# Nanobody substitutions against a SUMO-like protein from Salvia hispanica

The target was small ubiquitin-related modifier 2-like from Salvia hispanica, or possibly one domain of it. Proteins of the SUMO family regulate other proteins by becoming covalently attached to them.

Target sequence: MADAKIEISFKNQAGEQMYVRVKVSTEIKRLLKSYCIQKHLEYGTVDFYLEGIRVPRIGTIGQAGLKDDDIIDVVAPVFGGGPSNPSC

Starting nanobody (VHH) sequence: QVQLQESGGGLVQPGGSLRLSCAASGRDSNYNGSGWFRQAPGKGREFVASINWDGGSTDYTDSVKGRFTISRDNAKNTMYLQMNNLKPEDTATYYCARFYLYPDEDWILIADHWGQGTQVTVSS

Co-folded model of the target and the binder:
């Protein structure tokens, strides 16, 4: 199957975006875990949505229907009131 | 923390050429690759080209293959993007970026550190 790559981004609750370039044959779990590793988040505590629908965690990027320029919304645990400085 | 400074942008006619430079200073050990992204008005950032530091492997978005060449000069800690046969569709702010390439078989690229950008305008 083709080794096509797509560019997607993750957008967190603060509106920060992280750009990702990945093969459509990549397992989506690997992609989601890589985001969590990069952001120092625990994978099991993070939710991922595409246009309000939960992103599947099984299968490939292509099988999940992710397309070029898609934005995955990231919902991670926040403390009440949260830190005023997001780098804390 | 690494600081990135882009240069080389400008106004150019269709068919022309420009070479963008990205000079890096400071600590650079948190990344294993570098690349270029661009953003046209009203659009999201688009991947243009990447070069990893480990093997010098390059990658390009389809619309620039054959026209753009990414390279780096380790002695000067500088990355370049040679842009030939420029088209109006290449008009954008160009950002150099540092990224971390995940070394599994799929090479997931994550870009989260950027320069301030340099404007490239291609107009007749």
């Amino acid at each position: 199957m083709a080794d096509a790559k797509i560019e997607i981004s993750f957008k967190n609750q603060a509106g920060e975006q992280m750009y990702v370039r990945v093969k459509v044959s990549t397992e989506i779990k690997r992609l989601l875990k890589s985001y969590c590793i990069q952001k120092h988040l625990e994978y099991g505590t993070v939710d991922f949505y595409l246009e309000g629908i939960r992103v599947p965690r099984i299968g490939t990027i292509g099988q999940a229907g992710l397309k070029d320029d898609d934005i995955i919304d990231v919902v991670a645990p926040v403390f009440g009131g949260g830190p005023s400085n997001p780098s804390c | 923390q690494v600081q990135l400074q882009e240069s080389g942008g400008g106004l150019v006619q269709p068919g022309g050429s420009l070479r963008l430079s990205c000079a890096a200073s400071g600590r650079d050990s948190n990344y294993n690759g570098s690349g270029w992204f661009r953003q046209a008005p009203g659009k999201g950032r688009e991947f243009v080209a990447s070069i990893n530091w480990d093997g010098g492997s390059t990658d390009y978005t389809d619309s620039v293959k054959g026209r753009f060449t990414i390279s780096r000069d380790n002695a000067k800690n500088t990355m370049y993007l040679q842009m030939n046969n420029l088209k109006p569709e290449d008009t954008a702010t160009y950002y150099c970026a540092r990224f971390y390439l995940y070394p599994d078989e799929d090479w997931i690229l994550i870009a989260d550190h950027w320069g301030q950008g340099t404007q490239v305008t291609v107009s007749s």

The site centred on a target strand, Met18 to Lys23, and the helix beside it, which carries Arg30, Leu31, Ser34, Ile37 and Gln38. Ser25 and Thr26 lie in the connecting loop, and Lys5 and Glu7 on another strand. Numbering is sequential along each chain and follows no antibody scheme.

All structures and outcomes were computed rather than measured, with each substitution judged from a predicted model of the interface.

## 1. D59P/I110G

The pair D59P/I110G, in the binder's CDR2 and CDR3 respectively, ranked lower than the starting design, which remained the current lead. Neither sequence could be placed reliably on the target, so no contacts explained the loss, and the two substitutions could not be told apart.

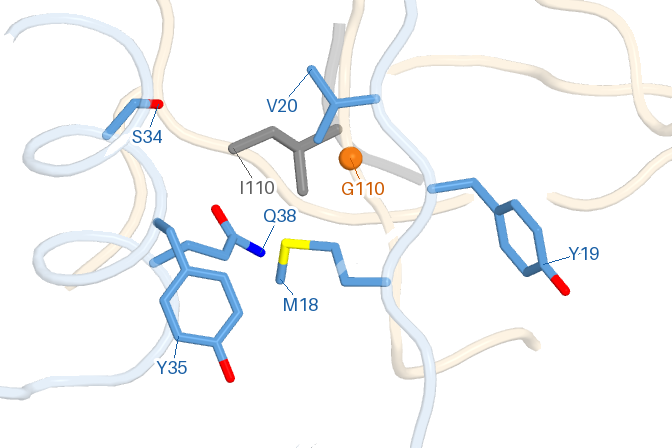
I110G near target Met18, Tyr19, Val20 and Ser34, with the old side chain in gray, the new one in orange and target residues in blue. Only one of the repeated predictions is pictured each time, with dashes for its possible hydrogen bonds; the text counts only contacts that most of the models share.

## 2. Y102H

Y102H, in CDR3, left the ranking about where it was and was not kept. Histidine offered a smaller, more polar ring than tyrosine, but the binder's position on the target remained uncertain with either.

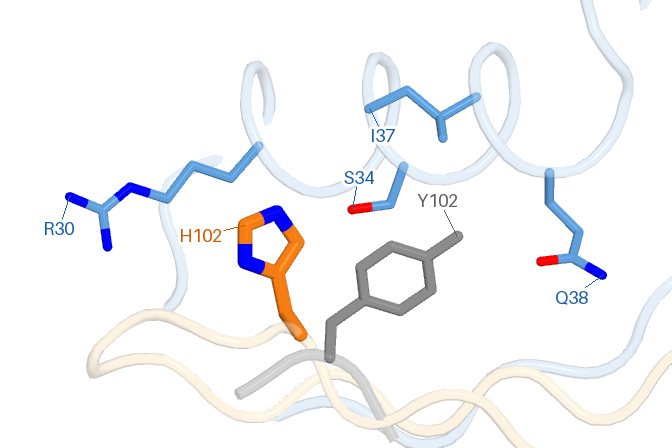
Y102H with target Arg30, Ser34, Ile37 and Gln38.

## 3. E105N

The CDR3 substitution E105N brought no clear predicted gain or loss. The shorter, neutral Asn105 rested against Arg30 of the target helix, whereas the starting design had no dependable placement. That contact came without an advantage, and Glu105 stayed.

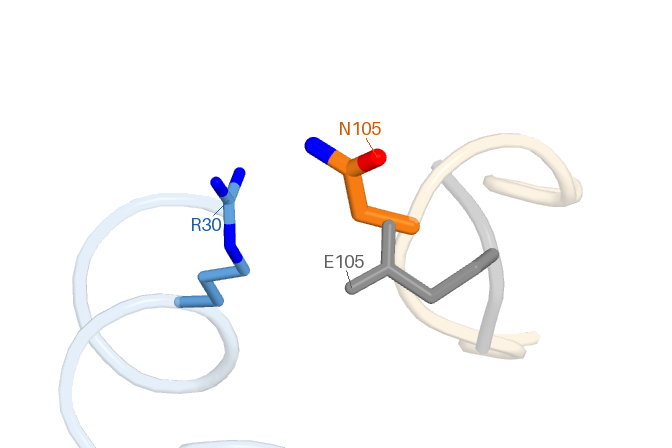
E105N beside target Arg30.

## 4. Y100L

With Y100L, also in CDR3, the design again ranked level with the start. The aliphatic Leu100 lay against target Gln38, further along the helix, but there were no trustworthy tyrosine contacts to compare it with. The starting sequence remained the current lead.

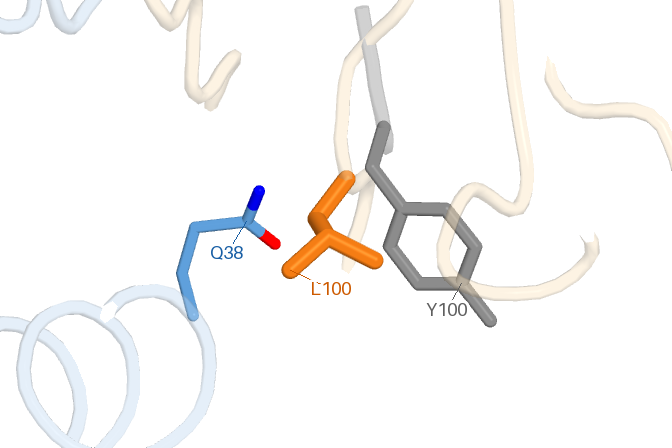
Y100L beside target Gln38.

## 5. A111W

A111W, in CDR3, made the modelled interaction stronger, and the variant became the current lead. Where the alanine design had no settled pose, Trp111 packed against target Tyr19 and Val20 and hydrogen-bonded to Glu7. Its main chain also paired with that of Tyr19.

An indole combines a broad nonpolar face with a hydrogen-bond donor, which suits a patch where aromatic and acidic residues meet. It probably helped seat CDR3 along the target strand.

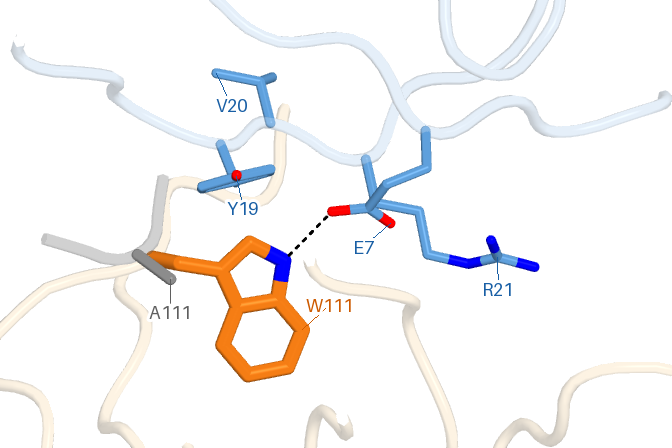
A111W with target Glu7, Tyr19, Val20 and Arg21.

## 6. D59T

D59T, in CDR2, ranked about the same as the current lead and was set aside. Asp59 had formed salt bridges with target Lys5 and Arg21, while threonine made no consistent contact. Binder framework residues Phe37 and Phe47 also lost their packing against target Glu7, and Phe37 left Tyr19.

In exchange, binder Tyr102 gained a hydrogen bond to target Gln38, Asp106 a backbone hydrogen bond to Arg30, and Asp112 packing against Met18. These CDR3 contacts may have offset the losses.

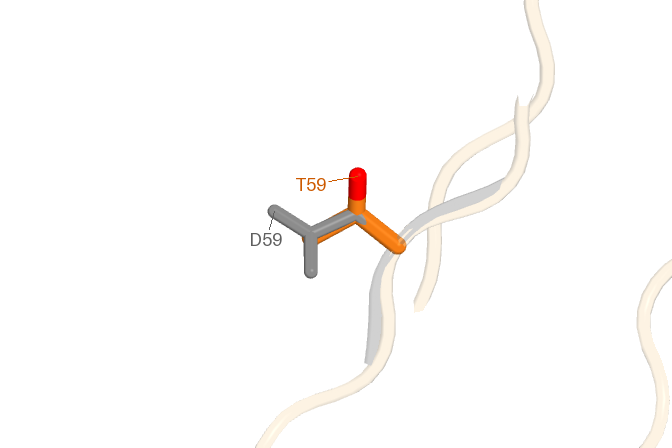
D59T, with the old binder laid onto the new pose and no target residue close enough to be drawn.

## 7. Y100I

Y100I gave a predicted gain and joined Trp111 in the current lead. Tyr100 had both packed against and hydrogen-bonded to target Gln38, whereas Ile100 only grazed it, so the contacts did not account for the gain. A beta-branched residue may have favored a useful loop shape. Leucine had made no difference here, but it was tried before Trp111 was present.

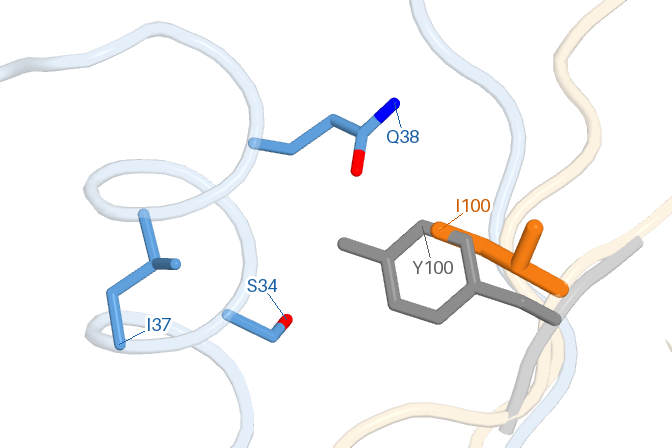
Y100I with target Ser34, Ile37 and Gln38.

## 8. I108W

The modelled interaction became much weaker with I108W, in CDR3, and isoleucine was retained. Ile108 had sat between the target's strand and helix, against Val22, Thr26, Arg30 and Ser34. Tryptophan kept Val22 and Ser34 but traded the others for Met18, Val20 and Leu31, while binder Ile110 picked up Val20.

The indole found plenty of nonpolar neighbours, so the likelier problem was shape: a large, rigid ring may fit this groove poorly.

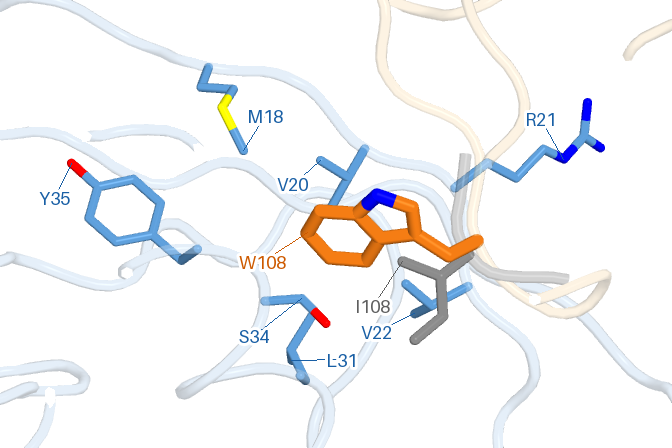
I108W among target Met18, Val20, Val22, Leu31 and Ser34.

## 9. D112L

D112L, near the end of CDR3, made no appreciable difference to the ranking and was dropped. Aspartate and leucine each only brushed target Gln38, leaving a hydrophobic side chain little to bury itself against. Elsewhere, target Arg30 lost its salt bridge with binder Glu105 and gained a backbone hydrogen bond with Asp106.

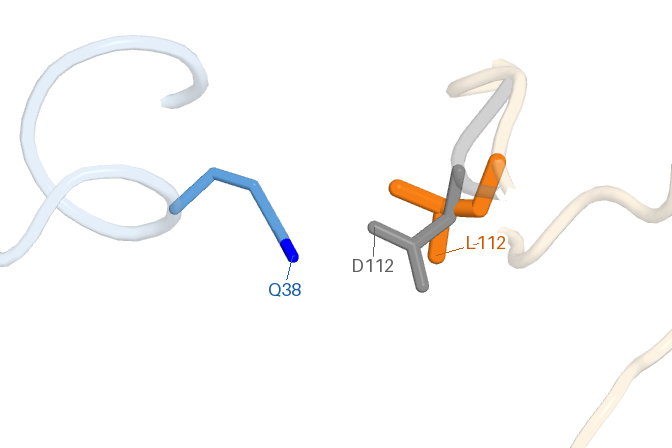
D112L beside target Gln38.

## 10. Y102F/W111A

Y102F/W111A produced a large predicted loss, and the current lead stood. Tyr102 had packed against target Ser34 and Ile37, but phenylalanine reached only Ser34. Ala111 preserved the main-chain bond to target Tyr19 while giving up the packing on that residue and the hydrogen bond to Glu7. Binder Phe37 also came away from Glu7, and Ile108 from Val22.

Contacts thinned on both helix and strand, so the loss could not be assigned to either substitution alone.

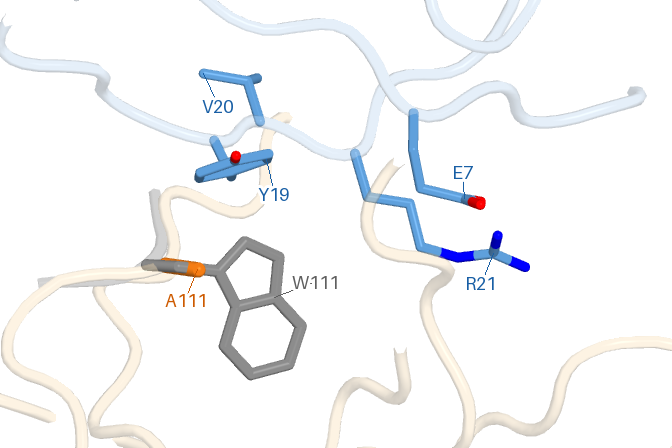
W111A with target Glu7, Tyr19, Val20 and Arg21.

## 11. D112Y

The D112Y variant ranked lower and was discarded. Tyrosine lost even the marginal contact that Asp112 had with target Gln38, and the salt bridge from binder Glu105 to target Arg30 disappeared. That bridge had also gone with D112L, at no evident cost, so it was an unconvincing explanation. The bulky ring may instead have disturbed the base of the loop.

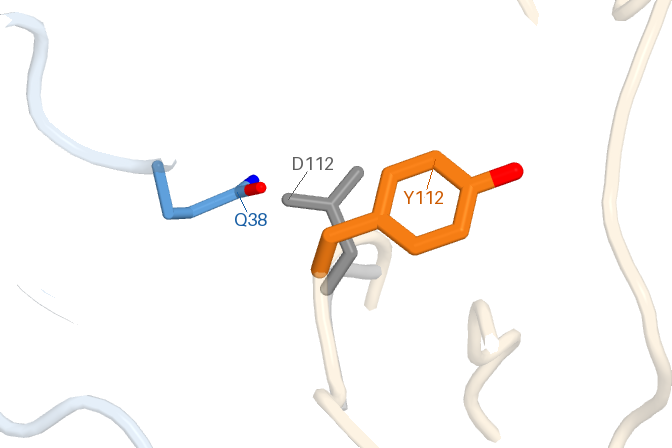
D112Y beside target Gln38.

## 12. L109Y/W111N

L109Y/W111N, both in CDR3, weakened the modelled interaction sharply and was not carried forward. In the current lead, Leu109 and Trp111 made main-chain hydrogen bonds with target Arg21 and Tyr19 respectively and packed against the same residues, with Trp111 also bonding to Glu7.

The variant could no longer be placed with confidence. Main-chain pairing depends on side chains that fit around it, and changing both may have undermined that support.

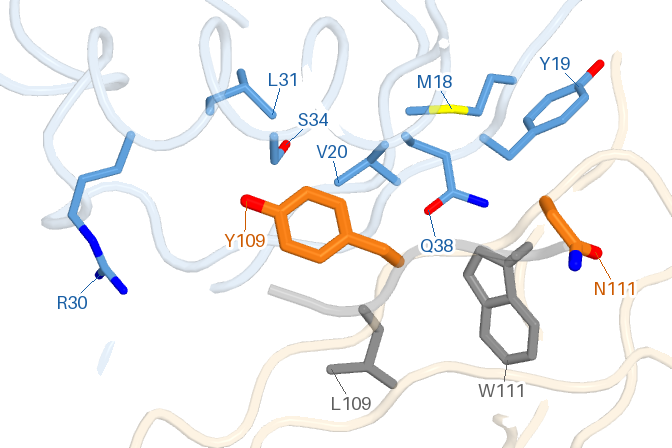
L109Y/W111N, with the variant laid onto the earlier design's pose near target Met18, Tyr19, Val20, Arg30 and Ser34.

## 13. E105G

E105G ranked higher and was taken into the current lead. Glu105 had formed a salt bridge with target Arg30, which glycine scarcely touched. Instead, the flanking binder residues Asp104 and Asp106 each gained a backbone hydrogen bond to that arginine.

Glycine permits main-chain angles that other residues disfavor, and it plausibly let the loop turn more closely around Arg30. That arrangement appeared to be worth more than the charge pair it replaced.

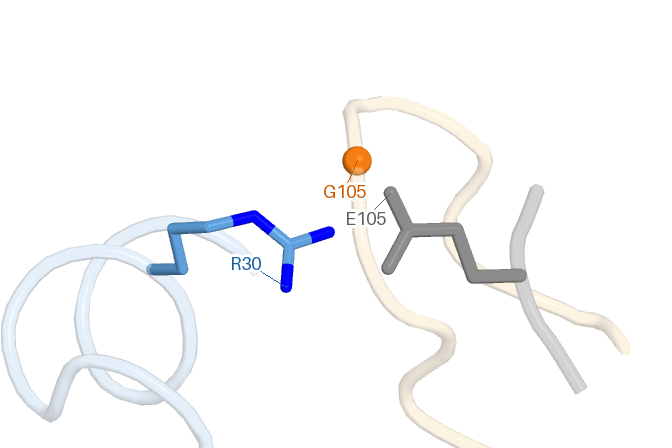
E105G beside target Arg30, with the old binder laid onto the new pose.

## 14. I110L

A predicted loss followed I110L, so the current lead kept isoleucine. Ile110 had packed against target Met18 and Gln38. Leucine retained both and added Val20 and Ser34, and binder Tyr102 gained a hydrogen bond to Gln38.

Along the strand, however, binder Leu109 stopped packing against Arg21, and Trp111 lost its hydrogen bond to Glu7. In this version of the loop, moving the side chain's branch point may have cost the neighbours more than it gained locally.

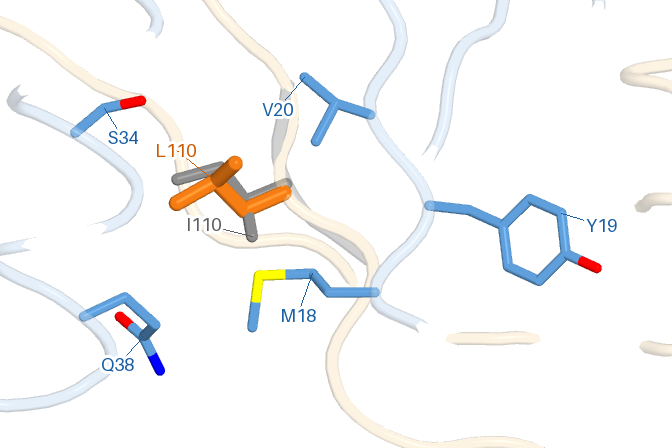
I110L with target Met18, Tyr19, Val20, Ser34 and Gln38.

## 15. G105N

G105N made the modelled interaction weaker, and glycine stayed. Asparagine had as little contact with target Arg30 as glycine did, and the backbone hydrogen bond between binder Asp106 and Arg30 was lost. Asparagine had also been no better than glutamate in the starting design. Together, these results suggested that glycine helped through its small size or conformational freedom, more than through removal of a charge.

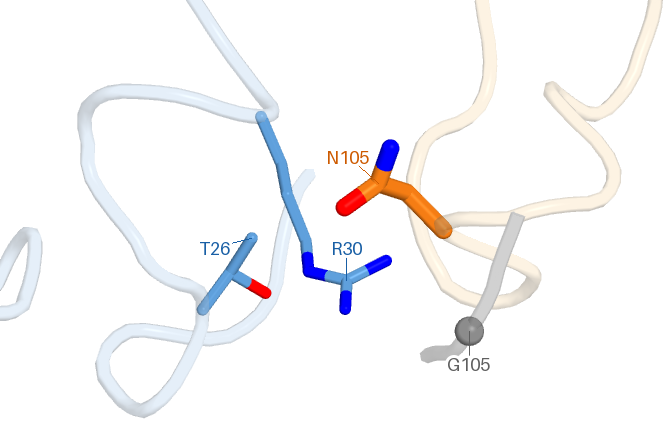
G105N with target Thr26 and Arg30.

## 16. W107P/I110L

The CDR3 pair W107P/I110L brought a predicted gain, and both substitutions entered the current lead. Trp107 had lain against target Lys5, Arg21 and Lys23, while proline only skimmed Arg21. Leu110 packed against Met18, Val20 and Ser34, in place of isoleucine's Met18 and Gln38, and binder Tyr102 gained a backbone hydrogen bond to target Arg30.

As with I110L alone, binder Leu109 lost its packing on Arg21 and Trp111 its bond to Glu7. Since that single substitution had ranked lower, proline made the difference in the presence of Leu110, perhaps by stiffening the loop in a suitable shape. Proline was never tried with Ile110.

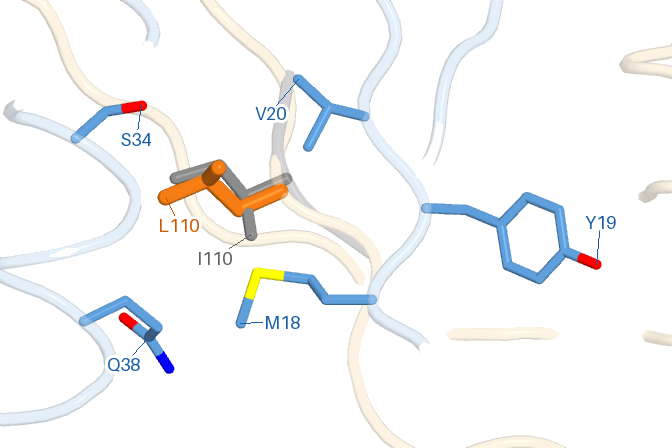
I110L, from the W107P/I110L pair, with target Met18, Tyr19, Val20, Ser34 and Gln38.

## 17. I100V/W111A

I100V/W111A ranked roughly even with the current lead and was not adopted. Val100 packed against target Gln38, which isoleucine had hardly reached. Ala111 lost Val20 but kept both packing and main-chain pairing with Tyr19.

New hydrogen bonds linked binder Phe47 to target Glu7 (through backbone), Tyr102 to Gln38 and Asp106 to Ser25. Meanwhile, Phe37 lost its packing on Glu7, and Tyr102 its packing on Arg30 and Ile37. The contrast with trial 10 suggested that the remodelled loop depended less on tryptophan, although valine may have compensated, or Y102F may have driven the earlier loss.

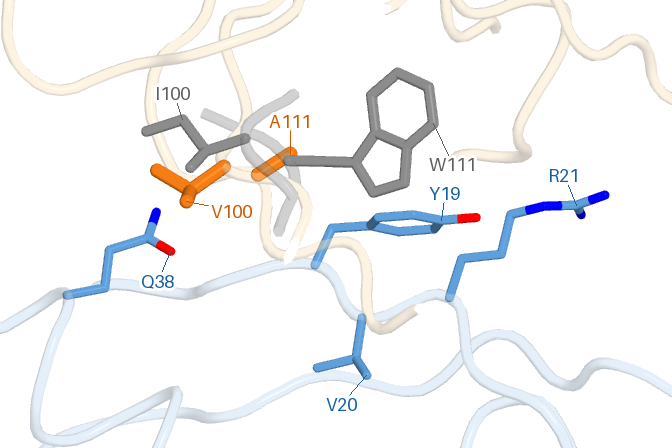
I100V/W111A with target Tyr19, Val20, Arg21 and Gln38.

## 18. Y102L/L110H

Y102L/L110H ranked far lower, leaving the current lead unchanged. Leu102 kept only target Ser34, losing tyrosine's packing against Arg30 and Ile37 and the backbone hydrogen bond to Arg30. His110 touched Met18, Val20 and Ser34, as leucine had, and added a hydrogen bond to Ser34.

Poorer coverage of the helix could have contributed, as could the cost of burying a polar imidazole beside nonpolar residues. The trial did not separate the two.

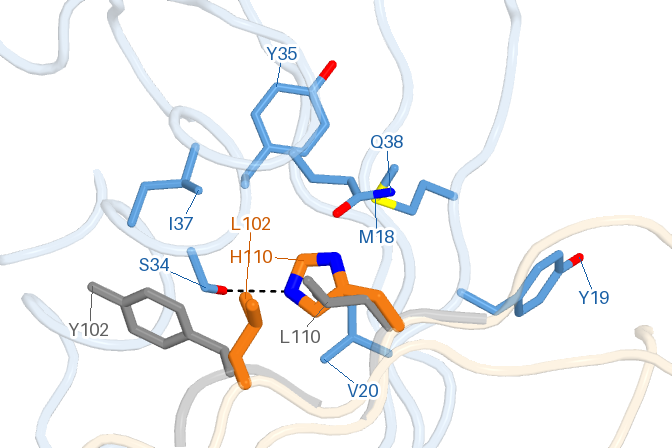
Y102L/L110H with target Met18, Val20, Ser34, Ile37 and Gln38.

## The resulting design

The best design overall came from trial 16 and carried Y100I/E105G/W107P/I110L/A111W. It ranked far higher than the start, and its interface was predicted with confidence.

Final sequence: QVQLQESGGGLVQPGGSLRLSCAASGRDSNYNGSGWFRQAPGKGREFVASINWDGGSTDYTDSVKGRFTISRDNAKNTMYLQMNNLKPEDTATYYCARFILYPDGDPILLWDHWGQGTQVTVSS

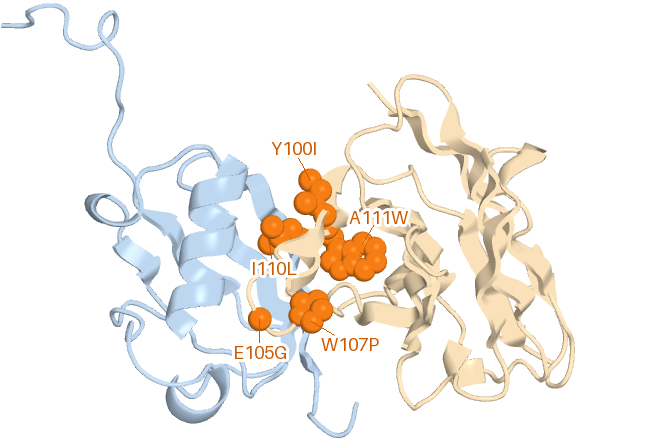
The whole final complex, with the target in pale blue, the binder in pale orange and the side chains that differ from the start as orange spheres.

## What this target wants from a binder

The predictions favored a CDR3 that paired with the target strand and filled the groove beside the helix. Binder Leu109 and Trp111 supplied the main-chain bonds to target Arg21 and Tyr19. Tryptophan at 111 brought the first predicted gain, although alanine was later tolerated alongside Val100. The groove suited medium-sized aliphatic residues: Ile108 against target Val22 and Leu31, and Leu110 against Met18 and Val20, with leucine favored only together with Pro107.

Along the helix, the favored design had Tyr102 spanning target Arg30, Ser34 and Ile37, isoleucine in place of tyrosine at 100, and glycine at 105 between two residues making backbone hydrogen bonds to Arg30. Binder Asp106 formed a salt bridge with target Lys23, and Asp59 with Lys5 and Arg21, though threonine at 59 was tolerated. Framework Phe37, Arg45, Phe47 and Trp114 together covered target Glu7, Tyr19 and Arg21.

The predictions argued against tryptophan at 108, tyrosine at 112 and asparagine in place of Gly105. They also disfavored D59P/I110G, Y102F/W111A, L109Y/W111N and Y102L/L110H, each judged only as a pair. Extra contacts at one residue were a poor guide to predicted gains, which seemed to depend more on how the whole loop sat.